# Shaping a nanobody against the bacterial toxin RelE

A cysteine at the end of a helix is the landmark of this site on the addiction module toxin RelE. Nearby lie a strand rich in aromatic residues and a helix bearing glutamines. All structures here are model-generated, and all binding effects are predicted from them rather than measured.

RelE sequence: MLFFYTMRIIAKRTLREFWKCDPAYLNCRGPLEAWHAIVAQSDWKTPAKIKDQFRHASFIKGNRVVFNIAGNKYRLLVKINYPHGVVYIRFIGTHAQYDQIDAETV

Starting nanobody: EVQLQESGGGLVQAGGSLRLSCAASGSISLIMAMGWYRQAPGKQREVVAVIYSGGSTKYVDSVKGRFTISRDNAKNTVYLQMNSLKPEDTAVYYCNVRFLVAFGKEEWGKGTLVTVSS

Backbone model:
């Protein structure tokens, strides 16, 4: 029997809470669920593997990655523990909301 | 950062009413939810009411029908209208803010005491 290690995402509930907290965010549900499904089946051992799947992803120090969701409308910030295959969701919000956070410290 | 300023606590007789206020300032566009929690002496802090940025609300069962949470968007202020107060409602009431940042990052007010005498 073969066991494959894929990324654990902590946590999908954070994404659901975002689109549920305000009707204005409902249009990100589909794109966020698609992002989650792709990542949950991925084995991200290096930043290069992420870039192959998400060409427009931005890479920040401290193993942080920013994804564009629903085109340019939303930003999803994660921190990745590559040795353990874990993706920590740090922020999900509109482009304008993202401009108000410090992506290196949240 | 969001700064929270609570007011409205005090001493009231059973059956009376109070209105708590919590004014928020700072990075208010990052707020996902605001709410009220309470802690009675010797007990754990418990949720009382929450209002989400889109306007939906939730209450603990023991206050349903008696307490109403509301928001004034122009003042960035959330209110807790407490009617039909009971001695069991005596507690320090805390304003709470949950942000869009992950892991339930939140800020707390300093608390305001509500005492309900029988």
């Amino acid at each position: 029997m073969l066991f494959f290690y894929t990324m654990r995402i902590i946590a999908k509930r954070t994404l659901r809470e975002f689109w549920k907290c305000d009707p204005a965010y409902l249009n990100c549900r589909g794109p966020l669920e698609a992002w989650h499904a792709i990542v949950a089946q991925s084995d991200w051992k290096t930043p290069a593997k992420i870039k192959d799947q998400f060409r427009h992803a931005s890479f920040i120090k401290g193993n942080r990655v920013v994804f564009n969701i629903a085109g340019n409308k939303y930003r999803l910030l994660v921190k990745i523990n590559y040795p353990h295959g874990v993706v920590y969701i740090r922020f999900i919000g509109t482009h304008a909301q993202y401009d108000q956070i410090d992506a290196e410290t949240v | 950062e969001v700064q929270l300023q609570e007011s409205g606590g005090g001493l009231v007789q059973a059956g009376g009413s109070l209105r708590l206020s919590c004014a928020a300032s700072g990075s208010i566009s990052l707020i996902m939810a605001m709410g009220w929690y309470r802690q009675a002496p010797g007990k754990q802090r418990e949720v009382v009411a929450v209002i989400y940025s889109g306007g939906s609300t939730k209450y603990v069962d023991s206050v349903k029908g008696r307490f109403t949470i509301s928001r004034d968007n122009a003042k960035n202020t959330v209110y807790l209208q407490m009617n039909s107060l009971k001695p069991e409602d005596t507690a320090v009431y805390y304003c709470n803010v949950r942000f869009l940042v992950a892991f339930g990052k939140e800020e707390w007010g300093k608390g305001t005491l509500v005492t309900v005498s029988s």

Numbering runs sequentially along each chain, not by an antibody scheme. Target residues are marked RelE, and all others belong to the nanobody. Of its binding loops, CDR1 lies against RelE Gln97 and Gln100, CDR2 meets RelE Cys21, and CDR3 reaches the strand around RelE Arg90. Each candidate is made from the parent, the best design so far, and its mutations carry forward only if predicted binding improves.

## The glutamine helix and the cysteine

The first candidate is S29L+S53R. In CDR1, Ser29 hydrogen-bonds to RelE Gln100 and, through its backbone, to RelE Gln97. In CDR2, Ser53 bonds to the backbone of RelE Cys21. With these mutations, the parent is predicted to be outperformed, and both carry forward.

Leu29 keeps the backbone bond and rests against RelE Ala96, Gln97 and Gln100. Arg53 pairs backbones with RelE Cys21, lies along RelE Cys21, Asp22 and Tyr25, and hydrogen-bonds to that tyrosine. Both longer side chains probably cover surface that serine cannot reach, though their contributions cannot be separated.

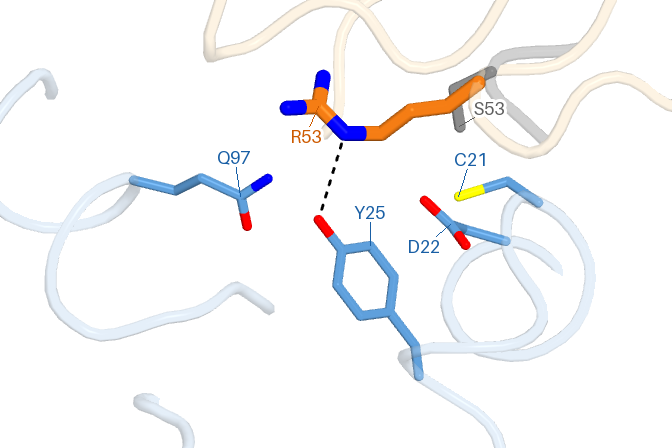
S53R is shown with the old side chain gray, the new one orange, and RelE Cys21, Asp22, Tyr25 and Gln97 blue. Throughout, dashed lines are the polar contacts of just the one model drawn; the text goes by what most predictions agree on, which may be fewer bonds.

Y52L+A102N changes Tyr52, which leans on RelE Cys21, and Ala102, which touches RelE Arg90 and pairs with its backbone. This candidate's predicted binding is far weaker than the parent's. Leu52 only grazes the cysteine, and Asn102 finds no lasting partner. Leu29 also loses packing against RelE Ala96 and Gln97, while Phe103 trades RelE Arg90 for Ile10. Such scattered changes suggest that the whole nanobody shifts in this setting, which says little about either residue alone.

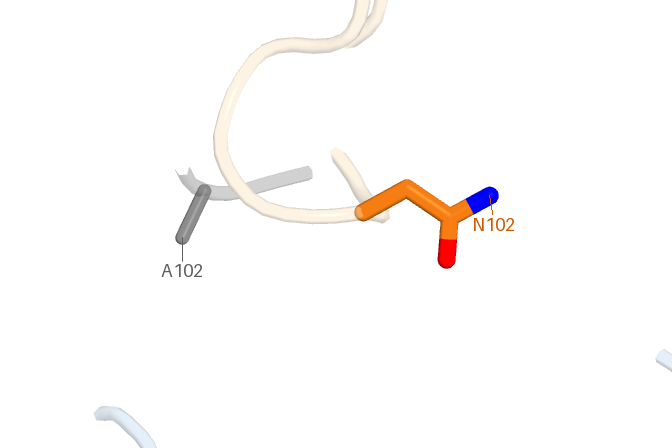
A102N is shown with the old binder laid onto the new pose and no RelE residue close enough to draw.

L29S+Y52H alters Leu29, on the glutamine helix, and Tyr52, against RelE Cys21. The modelled interface binds worse. His52 still meets the cysteine, but Ser29 offers only a hydrogen bond to RelE Gln100, and Leu30 loses its contact with that residue. The polar bond seems a poor exchange for leucine's packing.

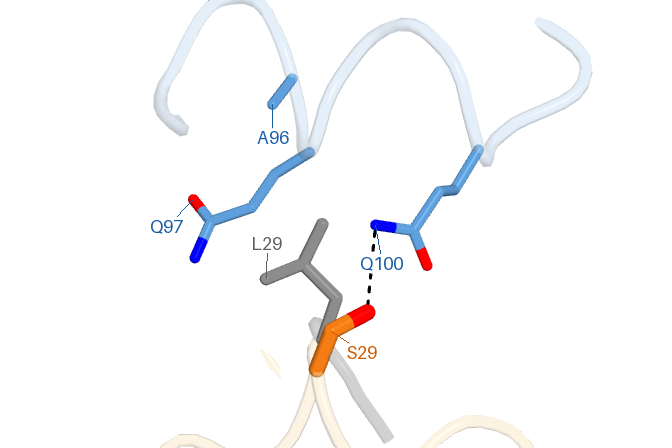
L29S is shown with RelE Ala96, Gln97 and Gln100.

G54R+V101I replaces Gly54, whose backbone bonds to that of RelE Cys21, and Val101, which touches RelE Val106. Upon these mutations, the complex is predicted to form far less readily. No reliable binding arrangement emerges, so contacts cannot explain the loss. One possibility is that the CDR2 turn needs glycine's small size and backbone freedom.

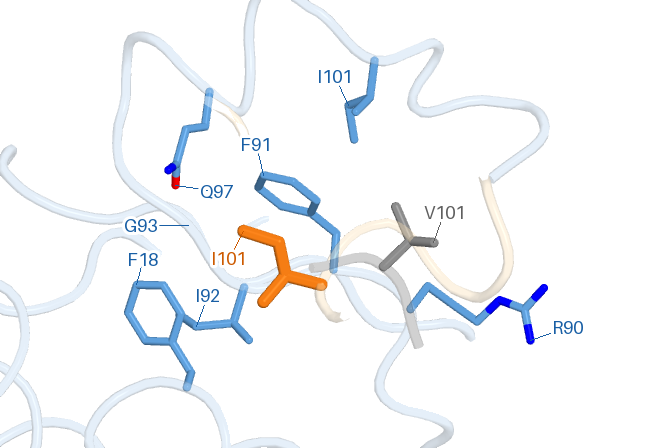
V101I is shown with RelE Phe18, Arg90, Phe91 and Ile101.

In L30I+Y52F+L100Q, the outgoing Leu30 contacts RelE Gln97, Gln100 and Ile101, Tyr52 contacts RelE Cys21, and Leu100 contacts RelE Phe18 and Gln97. If these mutations go ahead, the parent is expected to remain much the better binder. The candidate's placement is uncertain. Putting polar glutamine against an aromatic ring may be costly, as may branching residue 30 closer to its backbone.

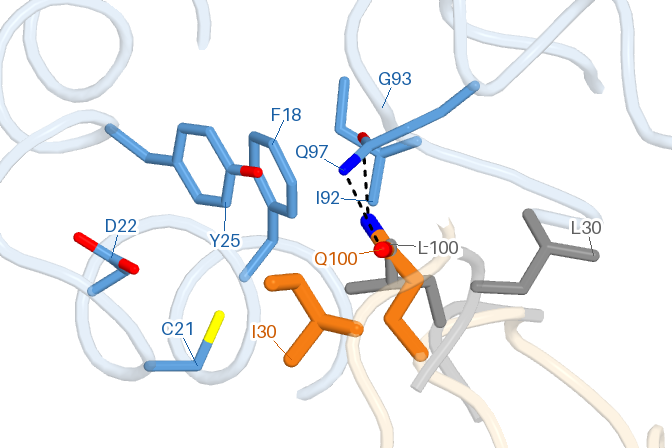
L100Q and L30I are shown with RelE Phe18, Tyr25, Ile92 and Gln97.

L29I+L30F changes the neighbouring leucines that together cover RelE Ala96, Gln97, Gln100 and Ile101. Binding is computed to be much weaker than the parent's. Phe30 keeps the same partners, but Ile29 loses RelE Ala96 and the backbone bond to RelE Gln97. CDR3 is affected too: Leu100 leaves RelE Gln97, Val101 moves from RelE Val106 to Phe91, and Ala102 loses its backbone pairing. Shape apparently matters here, even among hydrophobic residues.

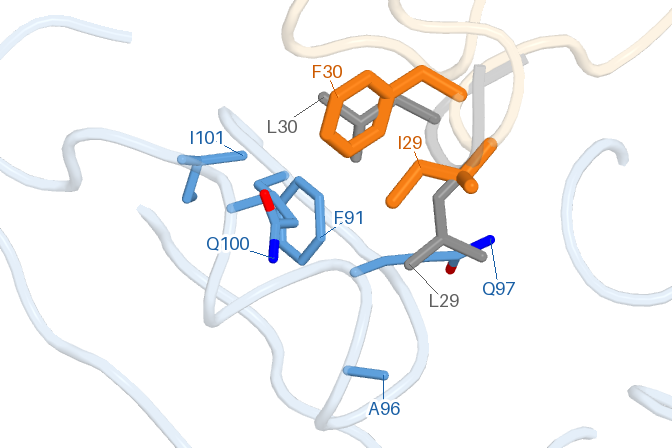
L30F and L29I are shown with RelE Ala96, Gln97, Gln100 and Ile101.

## The strand and its surroundings

A102V+F103Y acts where Ala102 pairs with the backbone of RelE Arg90 and Phe103 lies against RelE Tyr88 and Arg90. The interface is predicted to bind about as well as before, so the parent stays. Val102 touches the arginine without the backbone bond, and Tyr103 has no stable contact. The contacts do not explain why these losses cost so little.

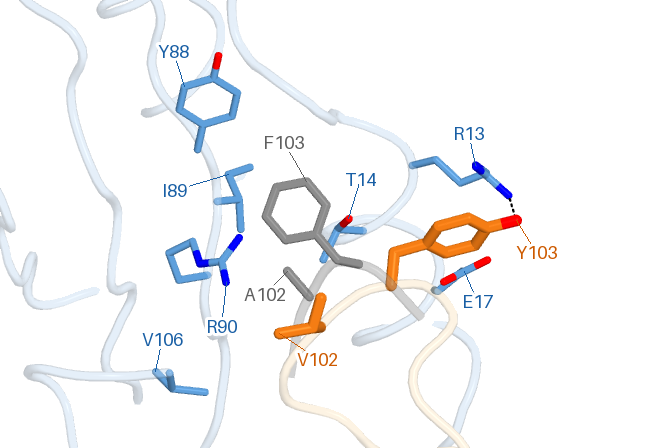
A102V and F103Y are shown with RelE Tyr88, Ile89, Arg90 and Val106.

L30N+Y52W+R53K replaces Leu30 on the glutamine helix, Tyr52 beside RelE Cys21, and Arg53, which reaches RelE Tyr25. In the prediction, the complex forms much less readily, and no dependable pose is available to inspect. Asparagine's polarity, tryptophan's bulk and the loss of arginine's flat hydrogen-bonding tip could each contribute.

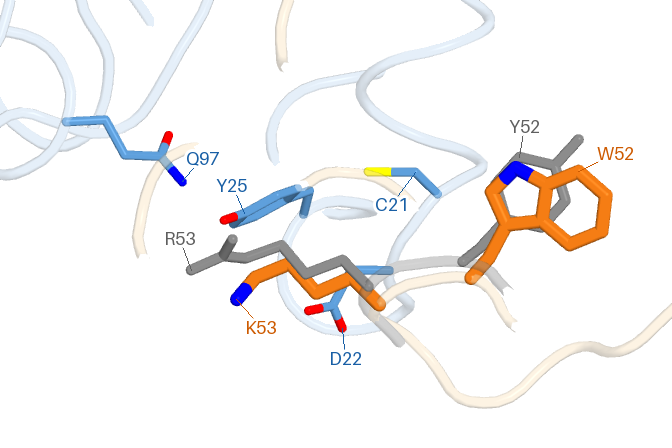
R53K and Y52W are shown with RelE Cys21, Asp22 and Tyr25.

L30Y+F103W enlarges Leu30, next to RelE Gln97, Gln100 and Ile101, and Phe103, next to RelE Tyr88 and Arg90. If both are changed, the parent is predicted to be the better binder by far. The model cannot place this candidate with confidence, so crowding by the larger rings is only a guess.

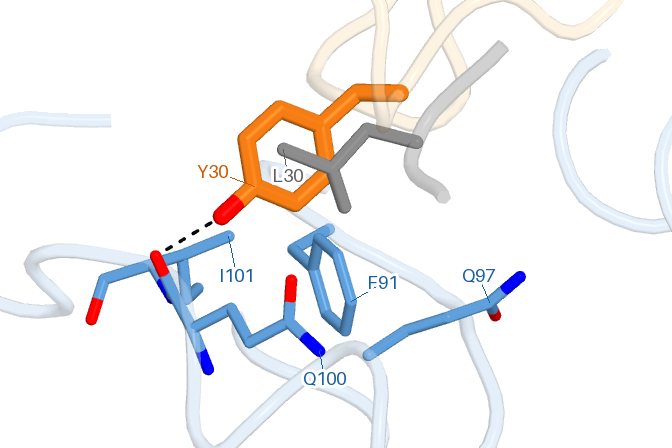
L30Y is shown with RelE Phe91, Gln97, Gln100 and Ile101.

V101Y+A102N+E106K lies wholly in CDR3. Val101 touches RelE Val106, Ala102 pairs with RelE Arg90, and the nanobody's Glu106 has no regular partner. Predicted binding is stronger than the parent's, and this candidate becomes the new parent.

Tyr101 spans RelE Phe91 and Val106, and Leu100 now reaches RelE Phe91 too. Asn102 keeps the backbone pairing, adds a hydrogen bond to RelE Arg90 and touches RelE Val106, while Lys106 stays free. Broader aromatic packing and the amide's bond plausibly account for the gain, though no mutation is isolated. A102N made no lasting contact earlier, so its role appears to depend on the accompanying residues.

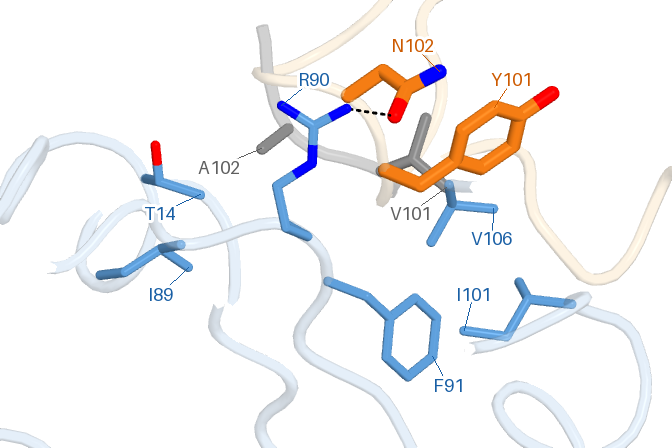
V101Y and A102N are shown with RelE Arg90, Phe91 and Val106.

## Across the helices and the strand

G54A+R98N changes Gly54, the backbone partner of RelE Cys21, and Arg98, which forms a salt bridge with RelE Glu17. The computed interface binds far worse, and its geometry is unresolved. Short, neutral asparagine cannot replace a charge pair, which is one likely cost, and alanine may also constrain the CDR2 turn.

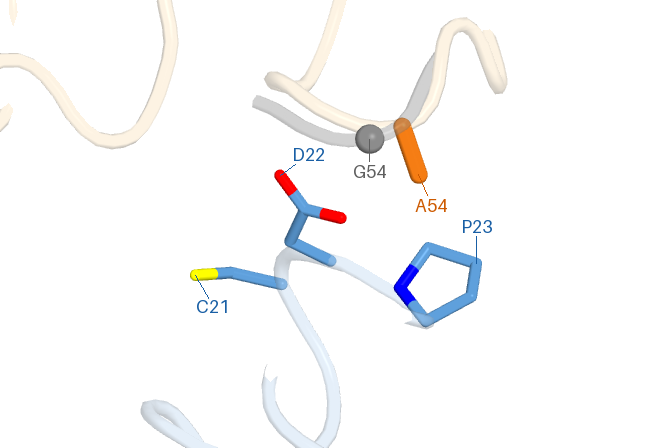
G54A is shown with RelE Cys21, Asp22 and Pro23.

L30H+F103S exchanges Leu30, on the glutamine helix, and Phe103, on RelE Tyr88 and Arg90. The complex is expected to form far less readily. His30 keeps leucine's partners and even bonds to the backbone of RelE Gln97. However, Ser103 merely brushes RelE Ile89 and Arg90, and Leu29 loses RelE Ala96. The added hydrogen bond seems unable to repay the lost packing.

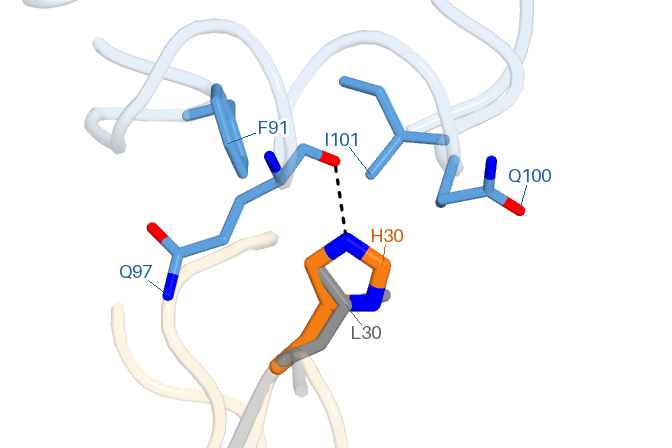
L30H is shown with RelE Phe91, Gln97, Gln100 and Ile101.

In I28T+F99L+Y101I, Ile28 and Phe99 have no persistent target contacts, whereas Tyr101 rests on RelE Phe91 and Val106. With these mutations, the parent remains the better predicted binder. Thr28 and Leu99 are equally uninvolved, the nanobody's Ile101 only skims the target, and Phe103 slips from RelE Arg90 to Ile10. Isoleucine probably lacks tyrosine's reach, although the other mutations could alter loop shape.

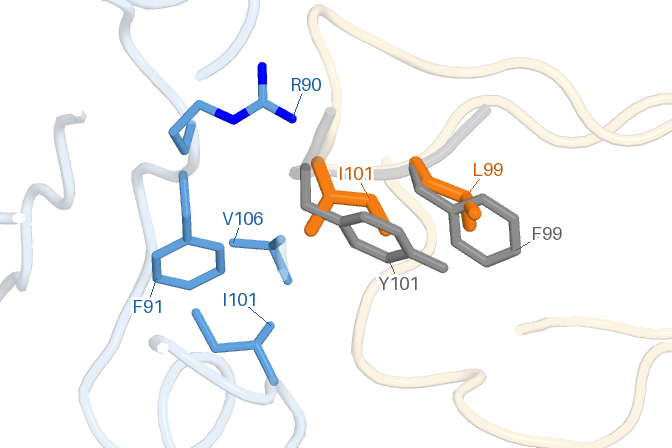
Y101I and F99L are shown with RelE Arg90, Phe91, Ile101 and Val106.

R53L+Y101E replaces Arg53, bonded to RelE Cys21 and Tyr25, and Tyr101, against RelE Phe91 and Val106. Modelled binding is far weaker than the parent's, with no trustworthy pose. Chemistry suggests that leucine forfeits the bond to the target's tyrosine, while glutamate brings a charge to a hydrophobic patch.

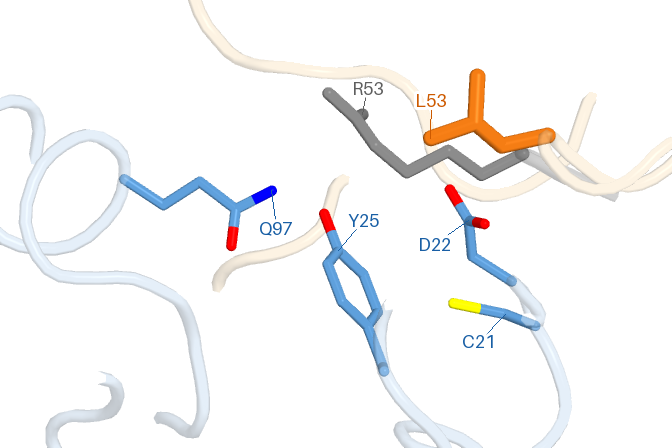
R53L is shown with RelE Cys21, Asp22 and Tyr25, the candidate laid onto the parent's pose.

M32A+F103M changes Met32, which lies across RelE Glu17 and Cys21, and Phe103, which covers RelE Tyr88 and Arg90. This interface is predicted to bind much worse. Its structure is too uncertain to interpret, but alanine may leave a gap at the helix, and flexible methionine may be a poor substitute for a flat ring.

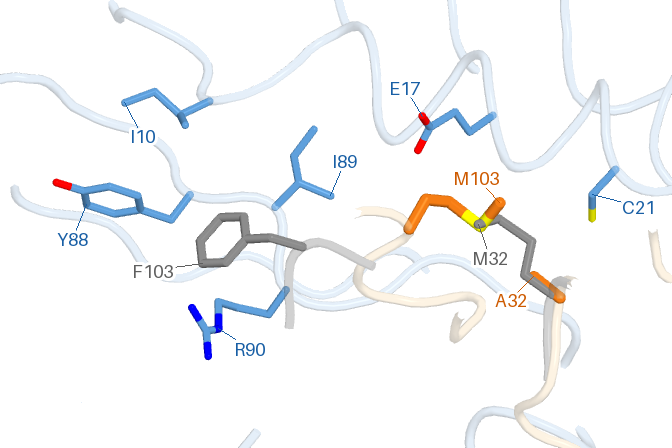
F103M and M32A are shown with RelE Glu17, Cys21, Tyr88 and Arg90, the candidate laid onto the parent's pose.

L29A+L100I+F103Y alters Leu29 on the glutamine helix, Leu100 among RelE Phe18, Phe91 and Gln97, and Phe103 on the strand. Upon these mutations, the modelled complex forms less readily. Ile100 keeps leucine's partners, but Ala29 retains only its backbone bond, and Tyr103 touches RelE Ile10 in place of Tyr88 and Arg90. The lost packing probably outweighs a new salt bridge between Arg53 and RelE Asp22.

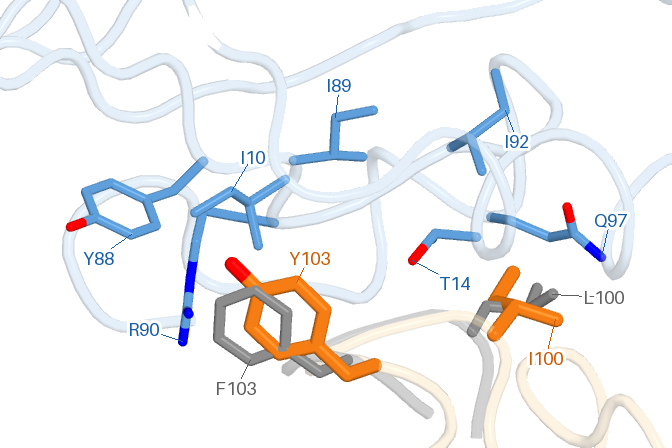
L100I and F103Y are shown with RelE Ile10, Tyr88, Arg90 and Gln97.

## The cysteine helix and the CDR3 contacts

M34T+Y52L changes Met34, which has no sustained contact with the target, and Tyr52, which leans on RelE Cys21. With both in place, the parent is predicted to be surpassed, and they carry forward. Leu52 sits against the cysteine, and Thr34 stays out of the interface, so the contacts do not explain the gain. Y52L also appeared in a much poorer candidate, which suggests that its value depends on the rest of the nanobody.

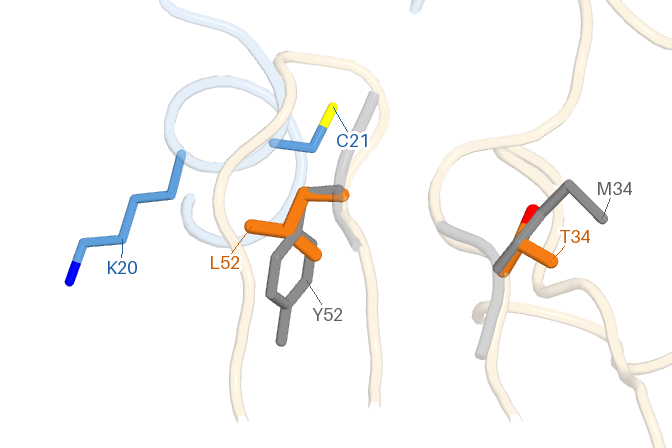
Y52L and M34T are shown with RelE Lys20 and Cys21.

R98N+Y101F replaces Arg98, paired with RelE Glu17 but near the like-charged RelE Arg13, and Tyr101, on RelE Phe91 and Val106. Expected binding is much weaker than the parent's, and the pose is unsettled. Both candidates containing R98N fare badly, hinting that the salt bridge is worth the nearby repulsion. Removing the tyrosine hydroxyl may also matter.

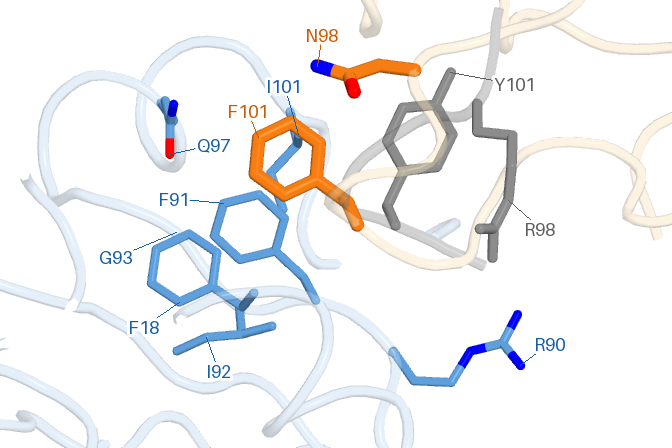
Y101F and R98N are shown with RelE Phe18, Arg90, Phe91 and Gln97.

In S27R+G54A+F103R, the outgoing Ser27 grazes RelE Gln100, Gly54 bonds to RelE Cys21, and Phe103 covers RelE Tyr88 and Arg90. The predicted interface binds far worse. Arg27 bonds to the backbone of RelE Gln100. Ala54 keeps its backbone bond and touches RelE Asp22 and Pro23, but Arg53 loses its own backbone bond to the cysteine. Arg103 brings a positive charge close to RelE Arg90, a likely penalty on top of losing the ring.

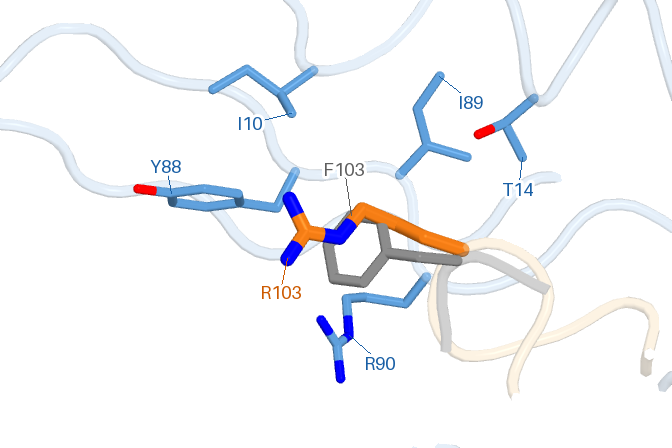
F103R is shown with RelE Ile10, Tyr88 and Arg90.

## The whole interface

The best design overall carries S29L+M34T+Y52L+S53R+V101Y+A102N+E106K. It is predicted to bind far better than the starting nanobody, and its interface is modelled with confidence.

Final nanobody: EVQLQESGGGLVQAGGSLRLSCAASGSILLIMATGWYRQAPGKQREVVAVILRGGSTKYVDSVKGRFTISRDNAKNTVYLQMNSLKPEDTAVYYCNVRFLYNFGKKEWGKGTLVTVSS

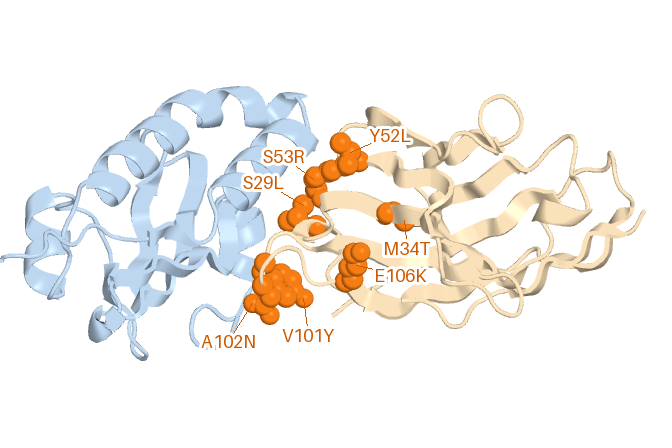
The final complex shows RelE in pale blue and the nanobody in pale orange, with side chains that differ from the start as orange spheres.

Because every candidate combines mutations, the preferences at single positions are inferences. Along the glutamine helix, the predictions favor leucines at nanobody positions 29 and 30. Around RelE Cys21, they favor hydrophobic packing from Met32 and Leu52, an arginine at 53 that reaches RelE Tyr25, and glycine at 54. In CDR3, they favor a positive Arg98 opposite RelE Glu17, an aliphatic Leu100 against RelE Phe18 and Phe91, and Tyr101 across RelE Phe91 and Val106. Beside that tyrosine, Asn102 supplies hydrogen bonding to RelE Arg90, and Phe103 lays a plain aromatic ring against RelE Tyr88 and Arg90.

The predictions disfavor shortening nanobody residues 29 or 32, reshaping Leu30, enlarging Gly54 and neutralizing Arg98. They also argue against a polar side chain at 100, a negative one at 101, and a small, oversized or positive one at 103. On this surface, new polar bonds appear to help only when the packing around them is preserved.